Reading a Nanobody Interface with a Bacterial CRISPR-Associated Protein

The target is a bacterial CRISPR-associated protein: MFINLSNHPFASWSSSQLSAAREYGELQEIAFPNIDPELSKAAVQKEAAACVTMILETYPTENLTVHIMGELTFCYYAVRLLKKAGIRCLASTTERIVEETEDHQKLVRFSFVQFREY

The starting binder is a 120-residue nanobody: EVQLVESGGGLVQPGGSLTLSCAASGFTVSDYFMAWYRQAPGKKRELVAGIFSSGGTLYDDSVKGRFTISRDNAKNSVYLQMNSLRAEDTAVYYCARIIALESGAPDIVWGQGTLVTVSS

Here is the predicted structure of the unmutated complex.
Amino acid sequence: MFINLSNHPFASWSSSQLSAAREYGELQEIAFPNIDPELSKAAVQKEAAACVTMILETYPTENLTVHIMGELTFCYYAVRLLKKAGIRCLASTTERIVEETEDHQKLVRFSFVQFREY
Amino acid sequence: EVQLVESGGGLVQPGGSLTLSCAASGFTVSDYFMAWYRQAPGKKRELVAGIFSSGGTLYDDSVKGRFTISRDNAKNSVYLQMNSLRAEDTAVYYCARIIALESGAPDIVWGQGTLVTVSS
């Protein structure tokens, strides 16, 4: 199973990114939580632990892969706990593409390259 | 004694709305990660939504934009507002309190469940 826990929902993924994710297993998605910028370190750790516990209790853990990208401090603690439980953790790599429009505005988009393990 | 009591389930037509309530006793809901799960006949129990002690929320993709989890600390209660209901939302809905223990074992308290049926 491949769980997308990130700020980038499957609906925004290219077909190539979706195909790459399917090689890890059946797709599942959980919206990345809002992390209050006023939270302390201990509070973020508590939220990450609760989230990881929810994942381990809700989904089969055999060959489980979690794609996680979002608020950095939450992601760090969540990845530590997931890896301690033997879960593969991935992030997406992207190529930043800058395109200039006819009205001289700059458009920035990101093109998927690969999954990279934490 | 720690207890979770769900209410507000019932029969509703597709496209309709329903509000589920979870009244907690024996603890303060704002101190914990509280969640709604659901279980349809012949299926595994699945996550619907969660709310952190901080008030941040988390949703399964299948319900995002249609369902809203909230809490009322004065009533020590958690709610699930369900809009644009579909036949596939038919399930028993459970409220849960989730704790990760330092030993790595979870401590999960489940409610008894409330039935939601979406049918014409």
């Amino acid at each position: 199973m491949f769980i997308n826990l990130s700020n980038h929902p499957f609906a925004s993924w290219s077909s190539s990114q979706l195909s790459a994710a399917r090689e890890y297993g059946e797709l599942q998605e959980i919206a990345f939580p809002n992390i209050d910028p006023e939270l302390s370190k201990a509070a973020v750790q508590k939220e990450a632990a609760a989230c990881v516990t929810m994942i381990l209790e809700t989904y089969p853990t055999e060959n489980l892969t979690v794609h996680i990208m979002g608020e950095l401090t939450f992601c760090y603690y969540a990845v530590r706990l997931l890896k301690k439980a033997g879960i593969r953790c991935l992030a997406s790599t992207t190529e930043r593409i800058v395109e200039e429009t006819e009205d001289h505005q700059k458009l920035v988009r990101f093109s998927f390259v690969q999954f990279r393990e934490y | 004694e720690v207890q979770l009591v769900e209410s507000g389930g019932g029969l509703v037509q597709p496209g309709g709305s329903l509000t589920l309530s979870c009244a907690a006793s024996g603890f303060t809901v704002s101190d914990y990660f509280m969640a709604w799960y659901r279980q349809a006949p012949g299926k595994k129990r699945e996550l619907v939504a969660g709310i952190f002690s901080s008030g941040g929320t988390l949703y399964d993709d299948s319900v995002k934009g249609r369902f809203t989890i909230s809490r009322d600390n004065a009533k020590n209660s958690v709610y699930l507002q369900m809009n644009s209901l579909r036949a596939e939302d038919t399930a028993v809905y459970y409220c849960a309190r989730i704790i990760a223990l330092e030993s790595g074992a979870p401590d999960i308290v489940w409610g008894q469940g409330t039935l939601v049926t979406v049918s014409s």

Residues are numbered sequentially along each chain, not by an antibody scheme. All structures and binding changes here come from computational prediction, not measurement.

The nanobody lies along a target helix. Its CDR1 contributes Phe33 against target Ala50 and Met54, while CDR3 covers target Ala49, Thr53, Met54 and Glu57. From the framework, Leu47 also meets target Met54, and Tyr37 hydrogen-bonds to target Thr58. CDR2 spans the helix and the neighboring target loop around Pro33. Each step alters the incumbent, the best binder so far.

Step 1. F52N and G56Q alter CDR2, where Phe52 rests against target Pro33, Glu47 and Cys51, and Gly56 grazes target Asn34. Assuming the binder acquires both, the complex is predicted to be far less stable. No reliable pose emerges. Losing the aromatic ring is a plausible cause, though the substitutions are not separated.

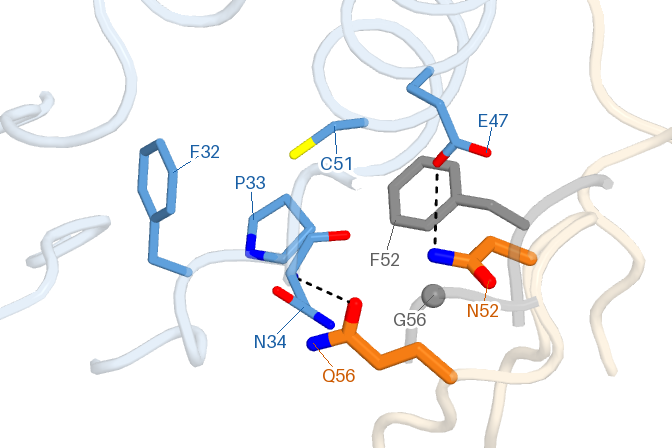
F52N and G56Q near target Pro33, Asn34, Glu47 and Cys51, with old side chains gray, new ones orange and target residues blue. Throughout, dashed lines are the polar contacts of just the one model drawn; some don't hold up in repeat predictions, and the text doesn't count them.

Step 2. F52N now comes with S54I, replacing a CDR2 serine that touches target Leu39 and hydrogen-bonds to target Glu47. This variant is one to drop, with far weaker predicted binding. Its placement is uncertain, but isoleucine has no hydroxyl to offer the glutamate, which may compound the loss of the ring.

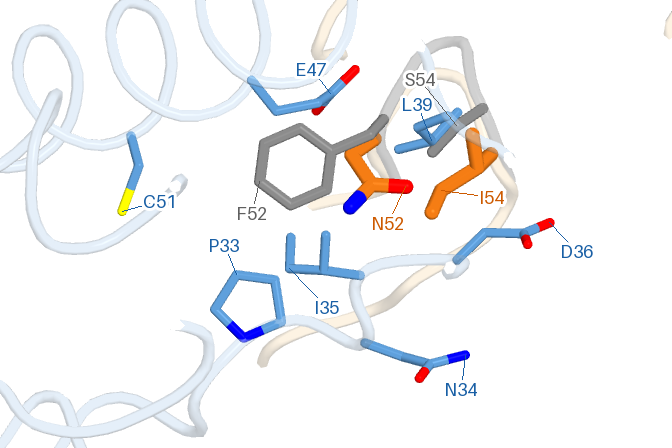
F52N and S54I near target Pro33, Leu39, Glu47 and Cys51.

Step 3. S54D changes the same serine, and Y59V replaces a CDR2 tyrosine whose backbone hydrogen-bonds to that of target Ala31. Modeling suggests that the binder loses much of its affinity. The new contacts cannot be trusted. Aspartate might repel target Glu47, although valine could also contribute.

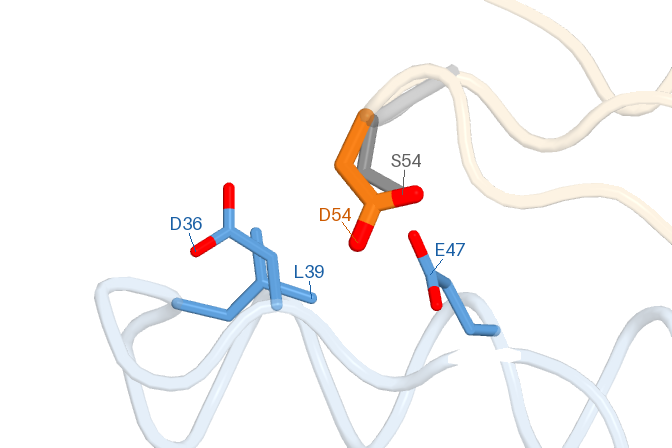
S54D, overlaid on the incumbent's pose, near target Asp36, Leu39 and Glu47.

Step 4. I108R replaces a CDR3 isoleucine lying against target Glu57. With this substitution, the complex is expected to be far less stable. A salt bridge looks possible on paper, yet no dependable pose results. Compact nonpolar packing may matter more here than an opposite charge.

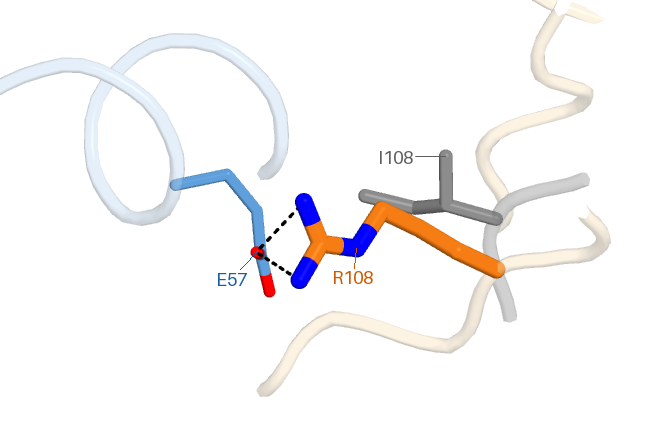
I108R beside target Glu57.

Step 5. F52H changes the binder's ring over target Pro33 and Cys51, and Y59I changes the backbone partner of target Ala31. The variant is discarded, as it is predicted to bind far worse. It has no well-defined placement. Histidine may be too small and polar to stand in for phenylalanine, though its effect is not isolated.

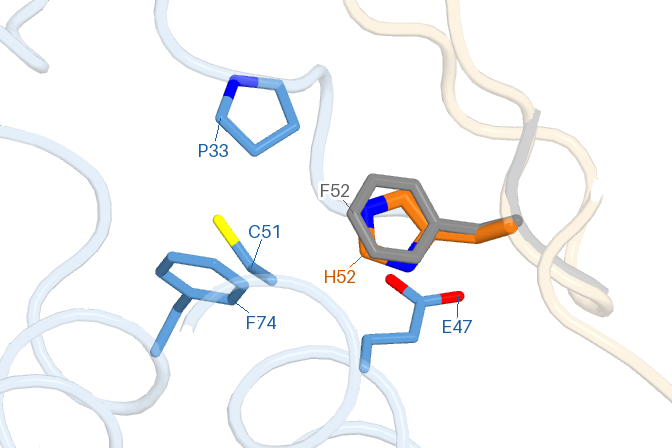
F52H, overlaid on the incumbent's pose, near target Pro33, Glu47, Cys51 and Phe74.

Step 6. L58F and I98H replace two binder residues touching target Met54. Leu58 in CDR2 also meets target Ile30 and Pro33, and Ile98 in CDR3 meets target Thr53. Modeling indicates a loss of affinity. Without a trustworthy pose, crowding by phenylalanine and burial of polar histidine remain guesses.

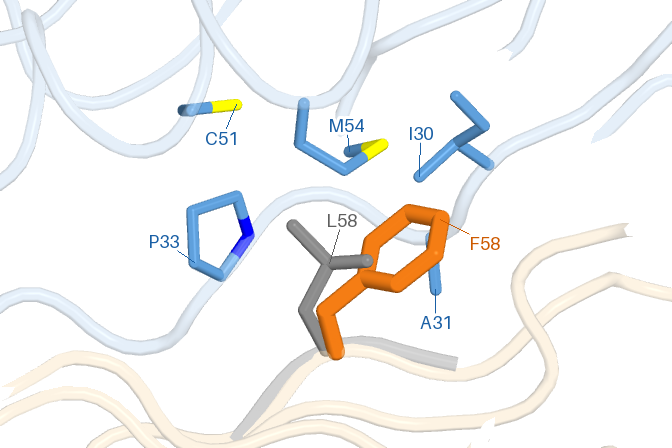
L58F, overlaid on the incumbent's pose, near target Ile30, Pro33 and Met54.

Step 7. F52K alone replaces the binder's ring against target Pro33, Glu47 and Cys51. Given lysine here, the computed complex is far less stable. No clear pose is found, despite the nearby acid. Every replacement of binder Phe52 has fared badly, suggesting that this site needs a broad hydrophobic face.

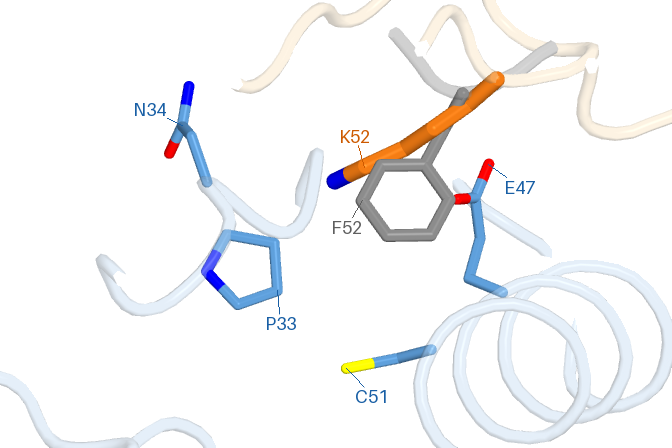
F52K near target Pro33, Glu47 and Cys51.

Step 8. A100P replaces a CDR3 alanine that contacts target Ala49. This variant is a keeper, predicted to bind better, and becomes the incumbent. Proline reaches both Ala49 and Ala50 of the target. Its ring probably fills space above these small residues and may also stiffen the loop.

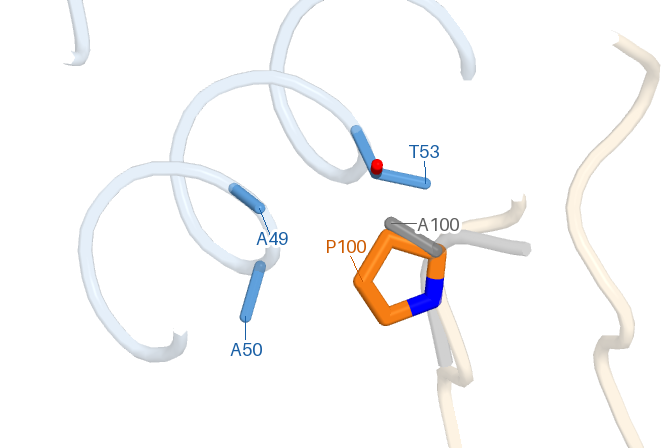
A100P near target Ala49, Ala50 and Thr53.

Step 9. S54N, P106V and I108F come together. Binder Ser54 hydrogen-bonds to target Glu47, while in CDR3 Pro106 lies on target Thr53 and shares target Glu57 with Ile108. Modeling suggests a large loss of affinity. The pose is unresolved, so contacts cannot say which substitution is responsible.

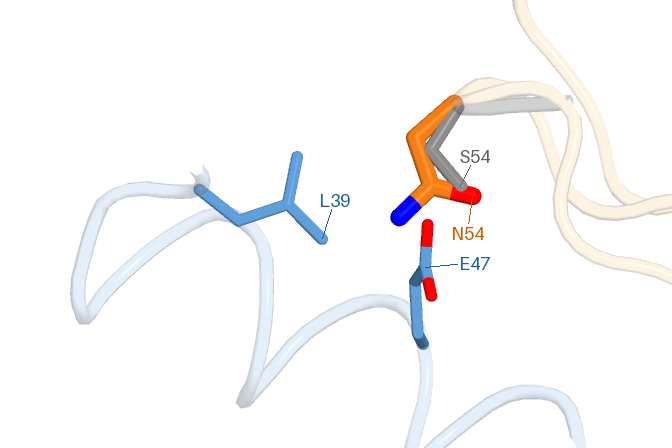
S54N, overlaid on the incumbent's pose, near target Leu39 and Glu47.

Step 10. F33V, Y59F and P100N alter, respectively, the binder's ring on target Ala50 and Met54, its backbone partner for target Ala31, and its proline on target Ala49 and Ala50. Assuming all three, the complex is predicted to be less stable. Binder Phe59 keeps the backbone bond, but Val33 loses target Met54, Asn100 only brushes target Ala49, and Pro106 leaves target Glu57. Thinner packing along the helix is the likely cause, even though binder Phe52 now reaches target Met54.

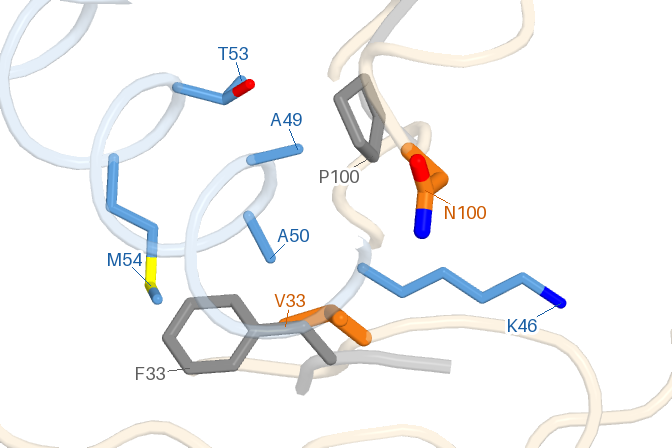
P100N and F33V near target Ala49, Ala50 and Met54.

Step 11. Y59F, at the backbone link to target Ala31, is paired with I99N, at a CDR3 position lacking steady target contact. The variant is kept as the incumbent, with better predicted binding. Binder Phe59 preserves the link, and the Asn99 backbone hydrogen-bonds to target Thr53. Binder Leu101 gains a backbone-to-backbone bond with target Ala49, and Pro106 reaches target Leu56. CDR3 seems to settle more closely, though neither substitution can claim sole credit.

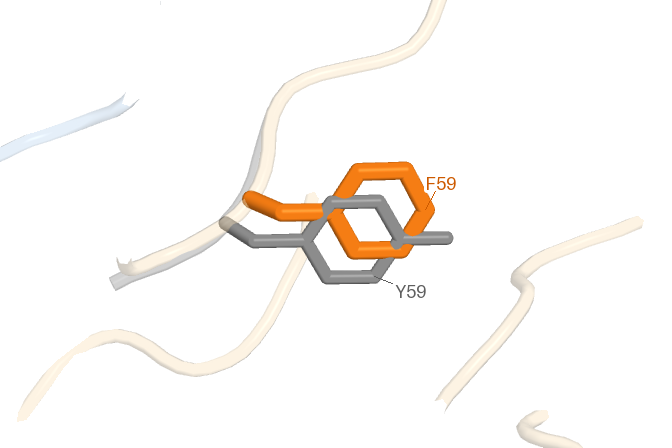
Y59F, with no target residue near enough to be drawn.

Step 12. L58Q replaces the binder leucine on target Ile30, Pro33 and Met54, and D107S replaces a CDR3 aspartate skimming target Thr53. Modeling suggests that the binder gains affinity, and both carry forward. Binder Gln58 trades packing for a hydrogen bond to the backbone of target Ala31, while Ser107 lightly touches target Thr53 and Glu57. The new bond may help, as may removing negative charge near that glutamate.

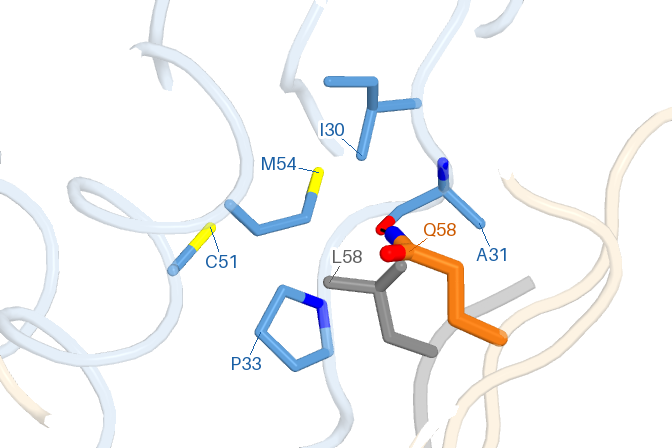
L58Q near target Ile30, Ala31, Pro33 and Met54.

Step 13. L101I alters a CDR3 leucine that contacts target Ala49 and Leu81 and bonds through its backbone to target Ala49 and Thr53. With isoleucine, the complex is expected to be about as stable as before, so the incumbent stays. Those contacts persist, target Val52 joins them, and binder Gln58 settles against target Ala31. The added contacts bring no clear benefit, suggesting that either isomer serves.

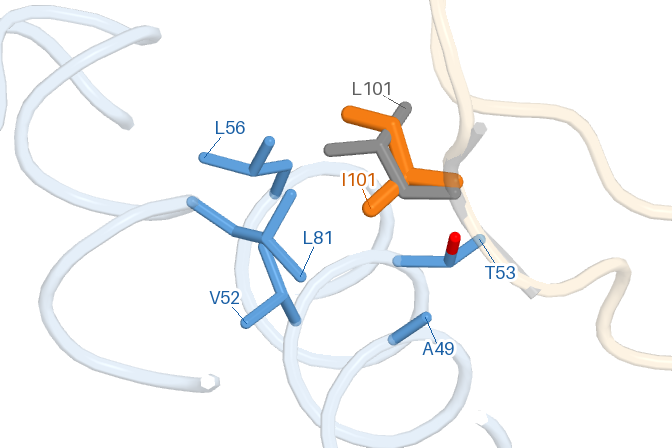
L101I near target Ala49, Val52, Thr53 and Leu81.

Step 14. L101I returns with F33M and G56S. Binder Phe33 covers target Ala50 and Met54, and Gly56 has no steady contact. This variant is a keeper and the new incumbent, with stronger predicted binding. Binder Met33 retains both contacts, and Ile101 again reaches target Val52. Binder Ser56 meets target Pro33 and hydrogen-bonds to the backbone of target Asn34. Nearby, the binder's Ser53 backbone bonds to target Glu47, while Ser54 leaves target Leu39. Since L101I alone is neutral, the gain probably involves G56S, F33M or both.

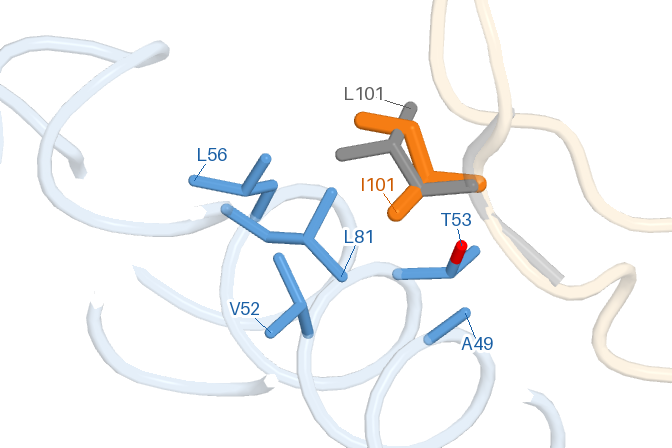
L101I among target Ala49, Val52, Thr53, Leu56 and Leu81.

Step 15. S53L, I98D and P106G replace the binder serine bonded to target Glu47, the isoleucine on target Ala50, Thr53 and Met54, and the proline on target Thr53, Leu56 and Glu57. Modeling points to a steep loss of affinity. No credible pose remains. A buried charge and a looser CDR3 are plausible causes, but S53L may contribute too.

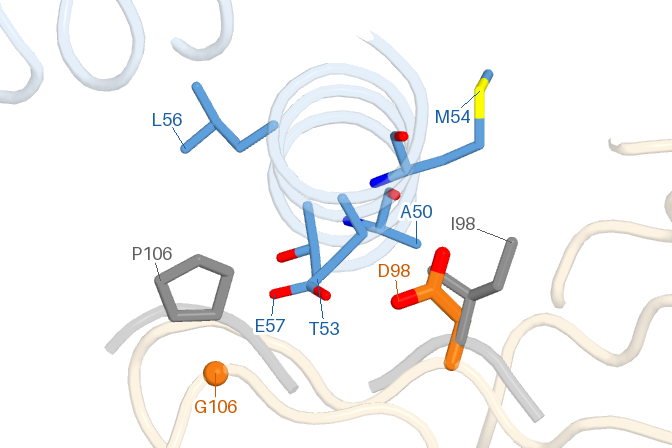
I98D and P106G near target Ala50, Thr53, Met54, Leu56 and Glu57.

Step 16. S56W and P100M replace the binder serine at target Pro33 and Asn34 and the proline on target Lys46, Ala49 and Ala50. If the binder acquires both, the predicted complex is less stable. Binder Trp56 spreads over target Ala31 through Asn34 but lacks the serine's hydrogen bond. Binder Met100 misses target Ala50, and Ile101 loses target Val52 and its backbone bond to target Ala49. The added bulk apparently fails to repay these losses.

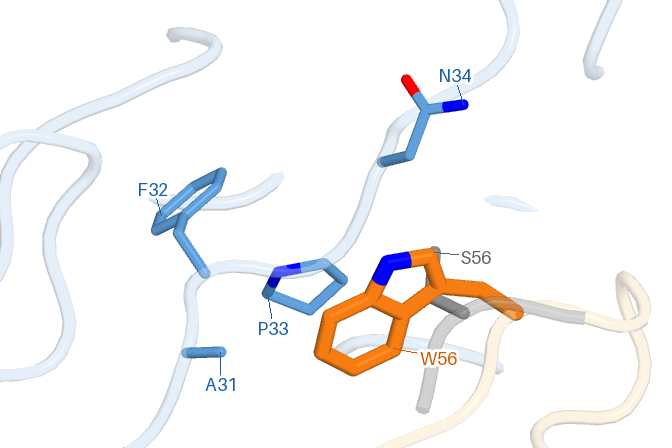
S56W near target Ala31, Phe32, Pro33 and Asn34.

The best design is that of step 14, carrying F33M, G56S, L58Q, Y59F, I99N, A100P, L101I and D107S. It has a confidently modeled interface and is predicted to bind far better than the start.

Its sequence is: EVQLVESGGGLVQPGGSLTLSCAASGFTVSDYMMAWYRQAPGKKRELVAGIFSSGSTQFDDSVKGRFTISRDNAKNSVYLQMNSLRAEDTAVYYCARINPIESGAPSIVWGQGTLVTVSS

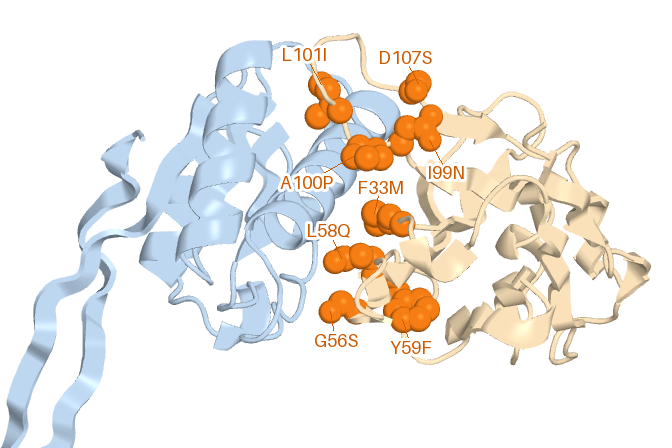
The final complex, with the target pale blue, the binder pale orange and side chains that differ from the start as orange spheres.

Against this target, the predictions favor close nonpolar packing along the helix. The clearest evidence, from single substitutions, supports binder Phe52, Pro100 and Ile108. The best binder also keeps hydrophobic Ile98 and rigid Pro106, while phenylalanine or methionine serves at position 33 and leucine or isoleucine at 101.

The predictions also favor hydrogen bonds around this core, although that evidence comes from combined substitutions. Binder Ser54 pairs with target Glu47, Ser56 and Gln58 bond to the target's loop backbone, and the CDR3 backbone engages target Ala49 and Thr53. They disfavor polar or charged replacements at binder position 52 and arginine at 108, even beside a target glutamate. More tentatively, they argue against replacing binder Ser54, putting polar side chains at 98, or giving up the prolines at 100 and 106.